Biochemist: The target is bacterial 5-hydroxyisourate hydrolase: MTHLTTHVLDSVCGEPAAGIAVTLAAAATPLAHGATDSDGRLALGPDRLEPGEYSLTFRTGDYFAARGTASFHPSVTVTFTVDDSGRHLHVPLLLSPFAYSTYRGS

The starting minibinder is: SAFEYLDLPVKVFERMFALVQQGKDDEAVRFGKAMKAKHPELLGKFFKALLRMLESDEEREGLLDVERRMIGVVKAALQ

Here is the predicted structure of the unmutated complex.
């Protein structure tokens, strides 16, 4: 199981947000990339991240553009800290065209 | 505006989540019900989807306390 997972919900249509490109980075250095699956889920990066600061960048503008929906953010970047516990991190995203919300799931 | 309406689910979630973080679960339920009564199709659909997401995340990932309590809050708001 990867250290980091995410789950994206399209809040307006009430469906998983499938096909969103996501990049995991340490500072400016990309570590992994992928896209959300049909359930809006993605497991990304190695089984263990070293302690430090990381970011997830979601290409949400491309997602809405592909659906013909005007949106505000070309992408959403969530920064977070990994501590020395080795605890799995789940970082969900609730997505609307002009707003988003995230929280620590696990 | 139309954009403010389309962002309403995220804003309603943020308020409910903040109330649960403060231990005000009953207030979160009352707020969610009131907003759903005003926007039944949009928020009814959203709460059902959010509930599925939260329940799936609890099973697969194991949610933290506030997020787990959101399951009960969203269920109650759907009543």
């Amino acid at each position: 199981m990867t250290h980091l997972t995410t789950h994206v919900l399209d809040s307006v249509c009430g469906e998983p947000a499938a096909g969103i490109a996501v990049t995991l980075a340490a500072a400016a250095t990309p570590l992994a990339h992928g896209a959300t699956d049909s359930d809006g889920r993605l497991a990304l990066g190695p089984d263990r991240l070293e302690p430090g600061e990381y970011s997830l960048t979601f290409r949400t503008g491309d997602y809405f553009a592909a659906r013909g929906t005007a949106s505000f953010h070309p992408s959403v970047t969530v920064t977070f800290t990994v501590d020395d516990s080795g605890r799995h991190l789940h970082v969900p995203l609730l997505l609307s065209p002009f707003a988003y919300s995230t929280y620590r799931g696990s | 505006s139309a954009f403010e309406y389309l962002d309403l689910p995220v804003k309603v979630f943020e308020r409910m989540f903040a109330l649960v973080q403060q231990g005000k679960d009953d207030e979160a339920v009352r707020f969610g019900k009131a907003m759903k009564a005003k926007h039944p199709e949009l928020l009814g659909k959203f709460f059902k989807a959010l509930l599925r997401m939260l329940e799936s995340d609890e099973e697969r990932e194991g949610l933290l306390d506030v997020e787990r309590r959101m399951i009960g809050v969203v269920k109650a708001a759907l009543q």

Structural biologist: The structures and binding effects, however plausible, are computed rather than measured.

Biochemist: What would you expect L6V with F13M, both in the binder's first helix, to do to binding?

Structural biologist: Probably weaken it, so the start remains our template. L6 touches target V12 and P97 and makes a backbone hydrogen bond to S96; valine keeps only P97. Methionine, like F13, meets target L94 and Y103. Either change could be responsible.

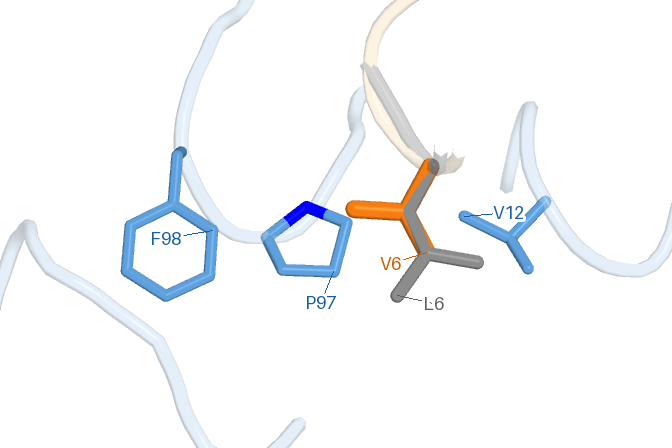
L6V, with the old side chain gray, the new one orange, and target V12, P97 and F98 blue. Here and below, any dashes link polar atoms that lie close in one sampled model; the description keeps to bonds found in a majority of the models.

Biochemist: Does the design with F3E and K45V bind more tightly or more loosely than the template?

Structural biologist: More tightly, by prediction, and it becomes the template. Position 3, in helix 1, touches target F98 either way. In helix 3, K45 hydrogen-bonds to target V12's backbone and rests on C13, whereas valine only grazes that stretch. These contacts don't explain the gain, and neither change can be credited alone.

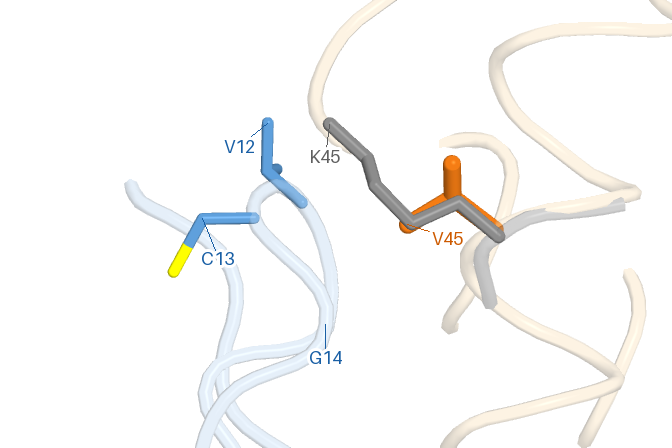
K45V beside target V12, C13 and G14.

Biochemist: Up, down or flat: how does A49V in helix 3 affect binding?

Structural biologist: Sharply down, in the prediction. Both side chains sit against target L9 and G14, but binder M53 loses target L94, and binder L64 stops packing against target G105. Extra bulk in a tight spot may displace the helix.

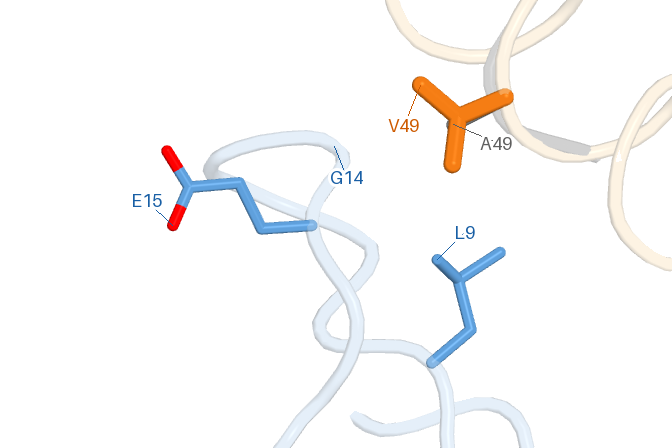
A49V beside target L9, G14 and E15.

Biochemist: What should R60W, further along helix 3, do?

Structural biologist: Probably nothing to predicted binding, so R60 stays. Arginine forms a salt bridge with target D39 but lies near the similarly positive target R41. Tryptophan only brushes R41. Losing an attraction and a repulsion together may even out.

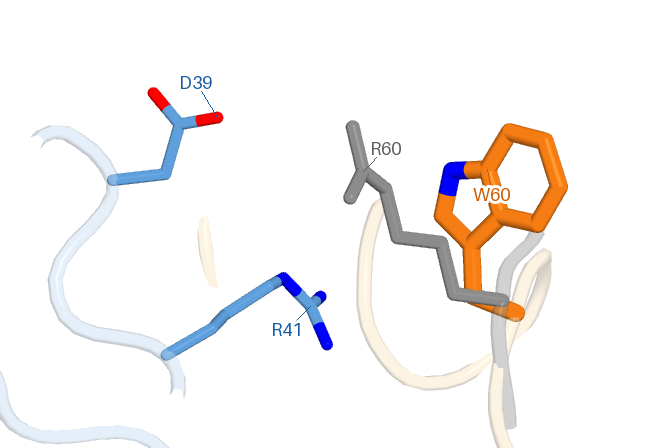
R60W beside target D39 and R41.

Biochemist: Is binding tighter or looser with D57M, in the same helix?

Structural biologist: Looser, as modelled. Aspartate hydrogen-bonds to target H7 and H90 and pairs with R41's charge. Methionine merely lies against target H90 and P92, and binder E61 loses hydrogen bonds too. This polar patch seems to prefer a carboxylate.

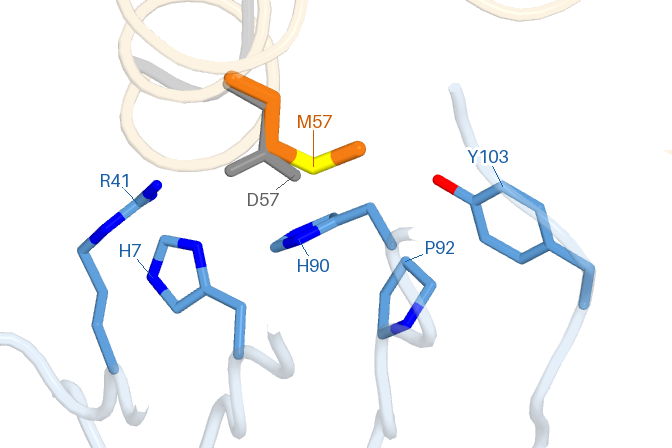
D57M among target H7, R41, H90 and P92.

Biochemist: Up, down or flat for E61D, one turn along?

Structural biologist: Flat, by prediction, so E61 stays. The shorter acid gives up hydrogen bonds to target T5 and H88 but keeps the salt bridge to R41, suggesting those bonds add little.

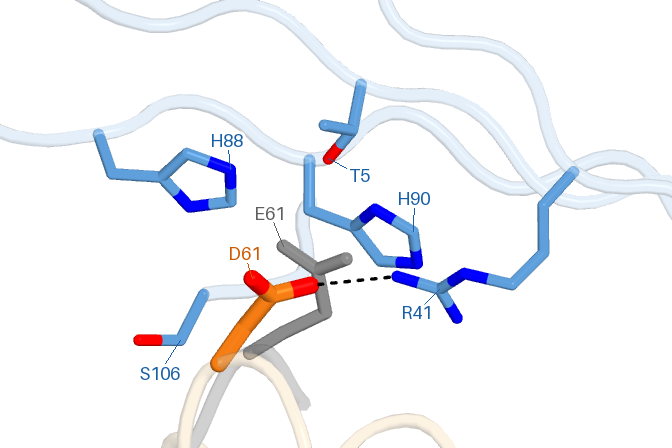
E61D among target T5, R41, H88 and H90.

Biochemist: What do you expect from F13L in helix 1?

Structural biologist: Much weaker predicted binding. The template's phenylalanine spans target L94, S101 and Y103, while leucine reaches only L94. Hydrophobic character alone apparently cannot replace a broad ring lying against the tyrosine.

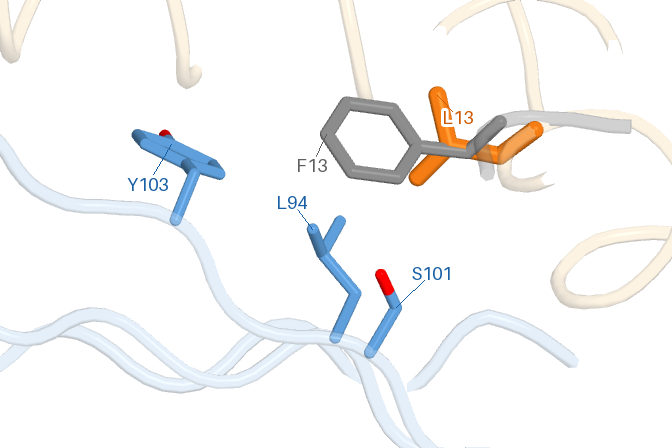
F13L beside target L94, S101 and Y103.

Biochemist: Does F13V bind more tightly or more loosely than the template?

Structural biologist: Far more loosely, as computed. Valine also keeps only target L94. Binder L54 now touches target Y103, but that seems a poor substitute for the ring.

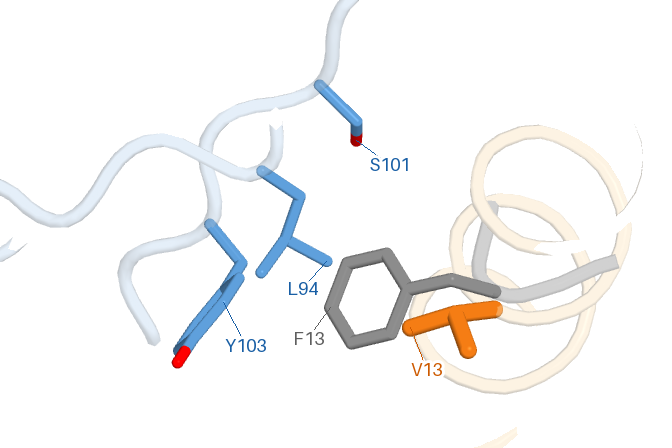
F13V beside target L94, S101 and Y103.

Biochemist: Up, down or flat for R60K?

Structural biologist: Flat, in the prediction, and the template stands. Lysine remains near target R41's positive charge and loses the bridge to D39, so that bridge looks dispensable.

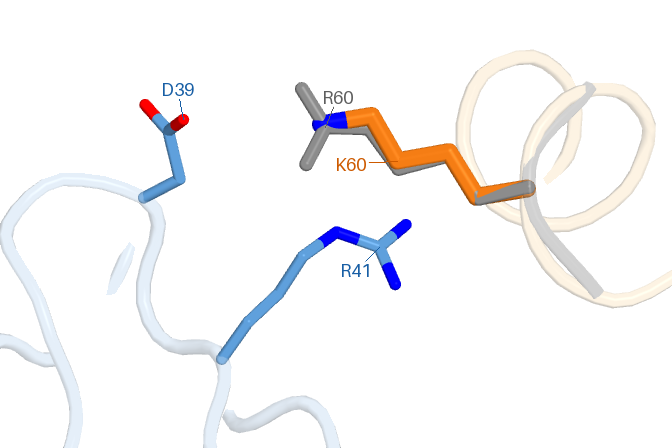
R60K beside target D39 and R41.

Biochemist: What would F13I do to binding?

Structural biologist: It is predicted to weaken it greatly. Isoleucine loses target S101 and Y103 and scarcely reaches L94. Its short, branched shape probably leaves bare the surface that phenylalanine covers.

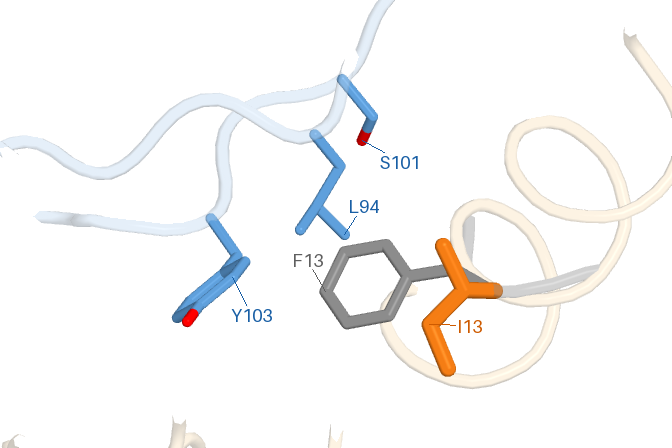
F13I beside target L94, S101 and Y103.

Biochemist: Tighter or looser with D7F, in helix 1?

Structural biologist: Neither; predicted binding is similar, and D7 stays. Aspartate hydrogen-bonds to the backbone of target F98 and A99, while phenylalanine only skims S96 and A99. New contacts may compensate: binder Y5 meets target V12 and P97, and binder L6 gains a backbone hydrogen bond with target F98.

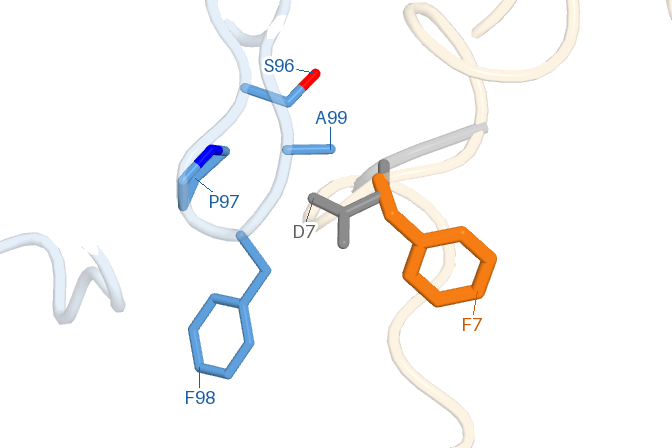
D7F beside target S96, P97, F98 and A99.

Biochemist: Up, down or flat for A49G?

Structural biologist: Up, by prediction, making this the template. Alanine presses against target L9 and G14; glycine hardly touches them, and binder V45 now settles against target C13. Given valine's result at 49, I infer that less bulk here lets helix 3 seat better.

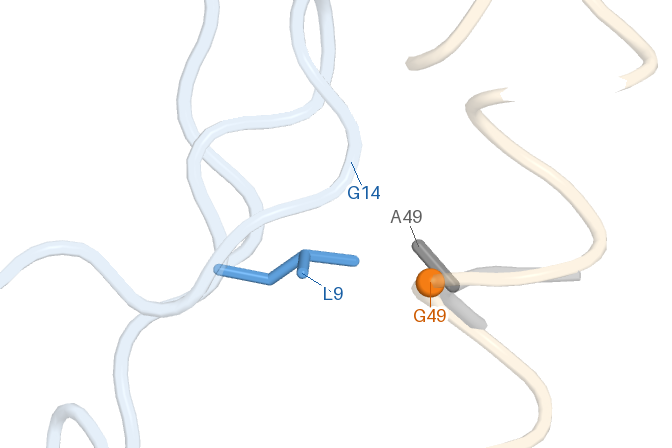
A49G beside target L9 and G14.

Biochemist: What would you expect from R60Y together with E61G?

Structural biologist: Probably no difference in modelled binding, so neither is kept. Tyrosine lies against target R41 without arginine's charge. Glycine gives up glutamate's salt bridge to R41 and hydrogen bonds to target T5 and H88. The effects may cancel, or both may be small.

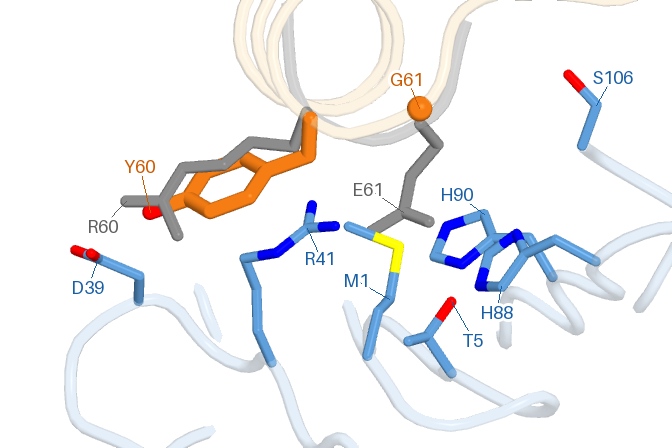
R60Y and E61G among target T5, D39, R41, H88, H90 and S106.

Biochemist: Tighter or looser with F46I and R60N, both in helix 3?

Structural biologist: Looser, as computed. Isoleucine keeps phenylalanine's partners, target L9 and S11, and asparagine still meets target R41. However, binder L50 loses target L94, and binder S56 loses a backbone hydrogen bond to R41. Position 60's tolerance elsewhere makes me suspect F46I, though this design doesn't isolate it.

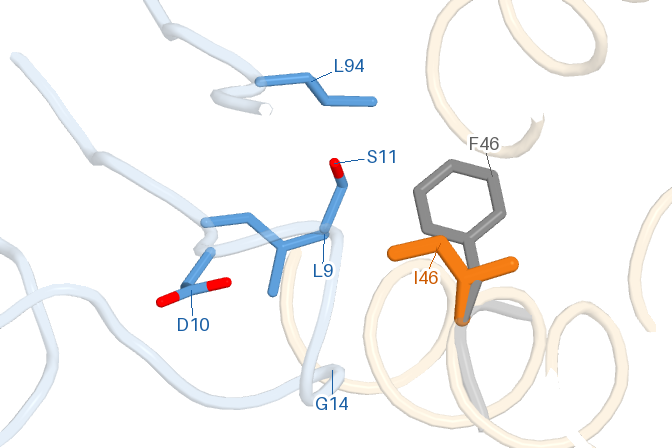
F46I beside target L9, S11 and L94.

Biochemist: Up, down or flat for E67P, in helix 4?

Structural biologist: Up, in the prediction, and it becomes the template. Proline keeps glutamate's contacts with target Y103 and G105 but drops a hydrogen bond to S106's backbone. Binder L50, D57 and L63 gain packing against target L9, H7 and G105, respectively. Proline's rigidity may steady the preceding binder loop.

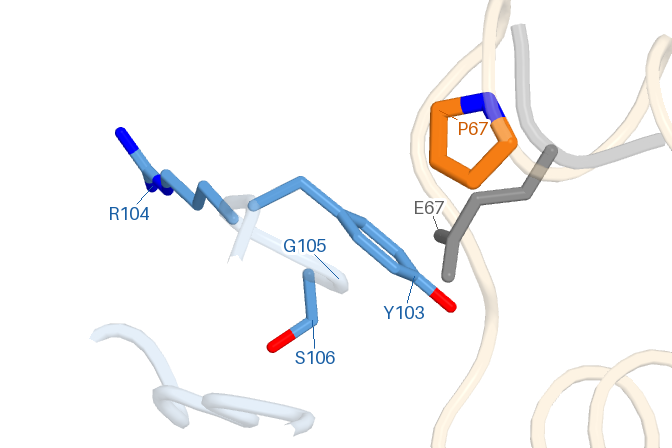
E67P beside target Y103, R104, G105 and S106.

Biochemist: What should R60K do on this template?

Structural biologist: Probably nothing to predicted affinity, so arginine stays. Both residues rest against target R41 and put a positive charge beside it, leaving the chemistry much the same.

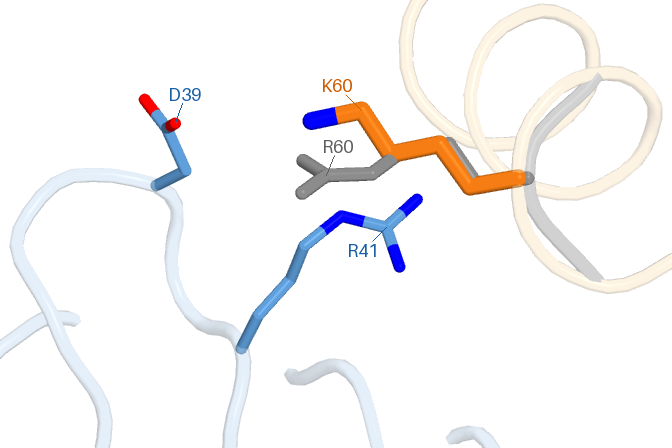
R60K near target D39 and R41.

Biochemist: Tighter or looser with E61S?

Structural biologist: Neither; it is expected to bind about as well, and the template stands. Serine still hydrogen-bonds to target H88 and touches H90, but loses glutamate's links to T5 and R41. Even that salt bridge appears optional.

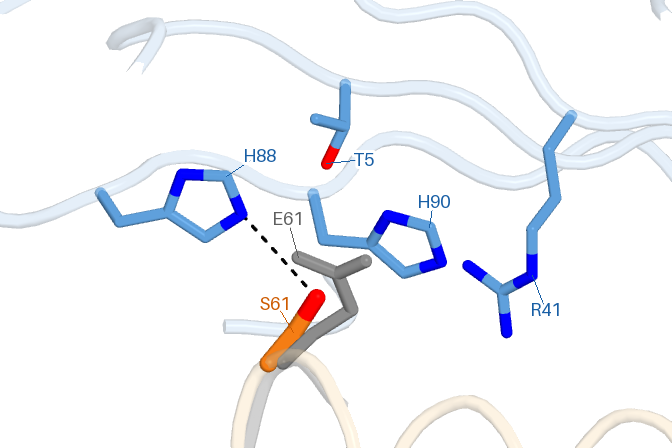
E61S among target T5, R41, H88 and H90.

Biochemist: Up, down or flat for F13T with F17I, both in helix 1?

Structural biologist: Down, as modelled. Both phenylalanines lie against target Y103. Threonine keeps only target L94, isoleucine hardly reaches Y103, and binder E14 loses its hydrogen bond to target S101. Lost aromatic packing is a likely cause, though each change's share is unknown.

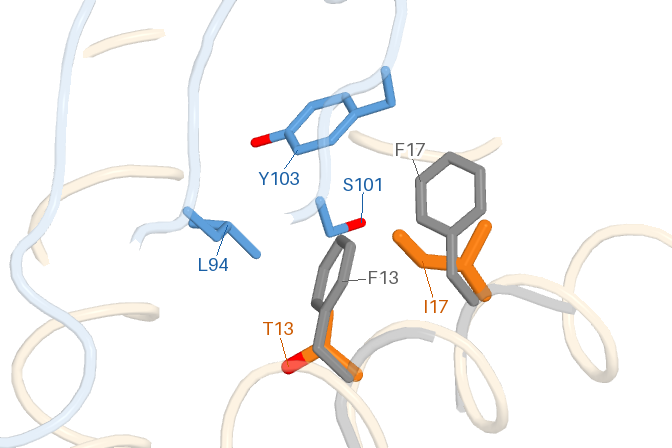
F13T and F17I beside target L94, S101 and Y103.

Biochemist: Which design comes out best overall?

Structural biologist: The one carrying F3E, K45V, A49G and E67P. It is predicted to bind far better than the start, with a confidently modelled interface: SAEEYLDLPVKVFERMFALVQQGKDDEAVRFGKAMKAKHPELLGVFFKGLLRMLESDEEREGLLDVPRRMIGVVKAALQ

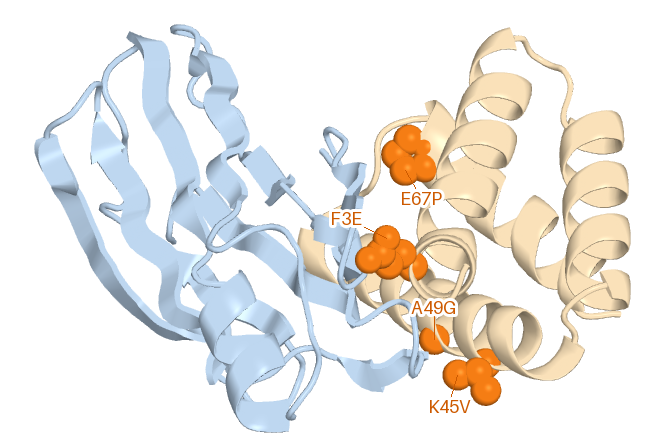
The final complex, with the target pale blue, the binder pale orange and side chains that differ from the start as orange spheres.

Biochemist: What does this target want from a binder?

Structural biologist: The predictions favor phenylalanine at binder position 13, covering target L94, S101 and Y103, and aspartate at 57, engaging target H7, H90 and R41. They favor glycine at 49, where helix 3 passes target L9 and G14, and proline at 67, beside target Y103 and G105. Binder E3 and V45 are supported only as a pair, and the case for keeping L6, F17 and F46 also rests on paired changes.

Binder positions 7, 60 and 61 tolerate the replacements tried, despite their polar contacts. What the predictions discourage is a non-aromatic side chain at 13, added bulk at 49, or a hydrophobic replacement for the acid at 57.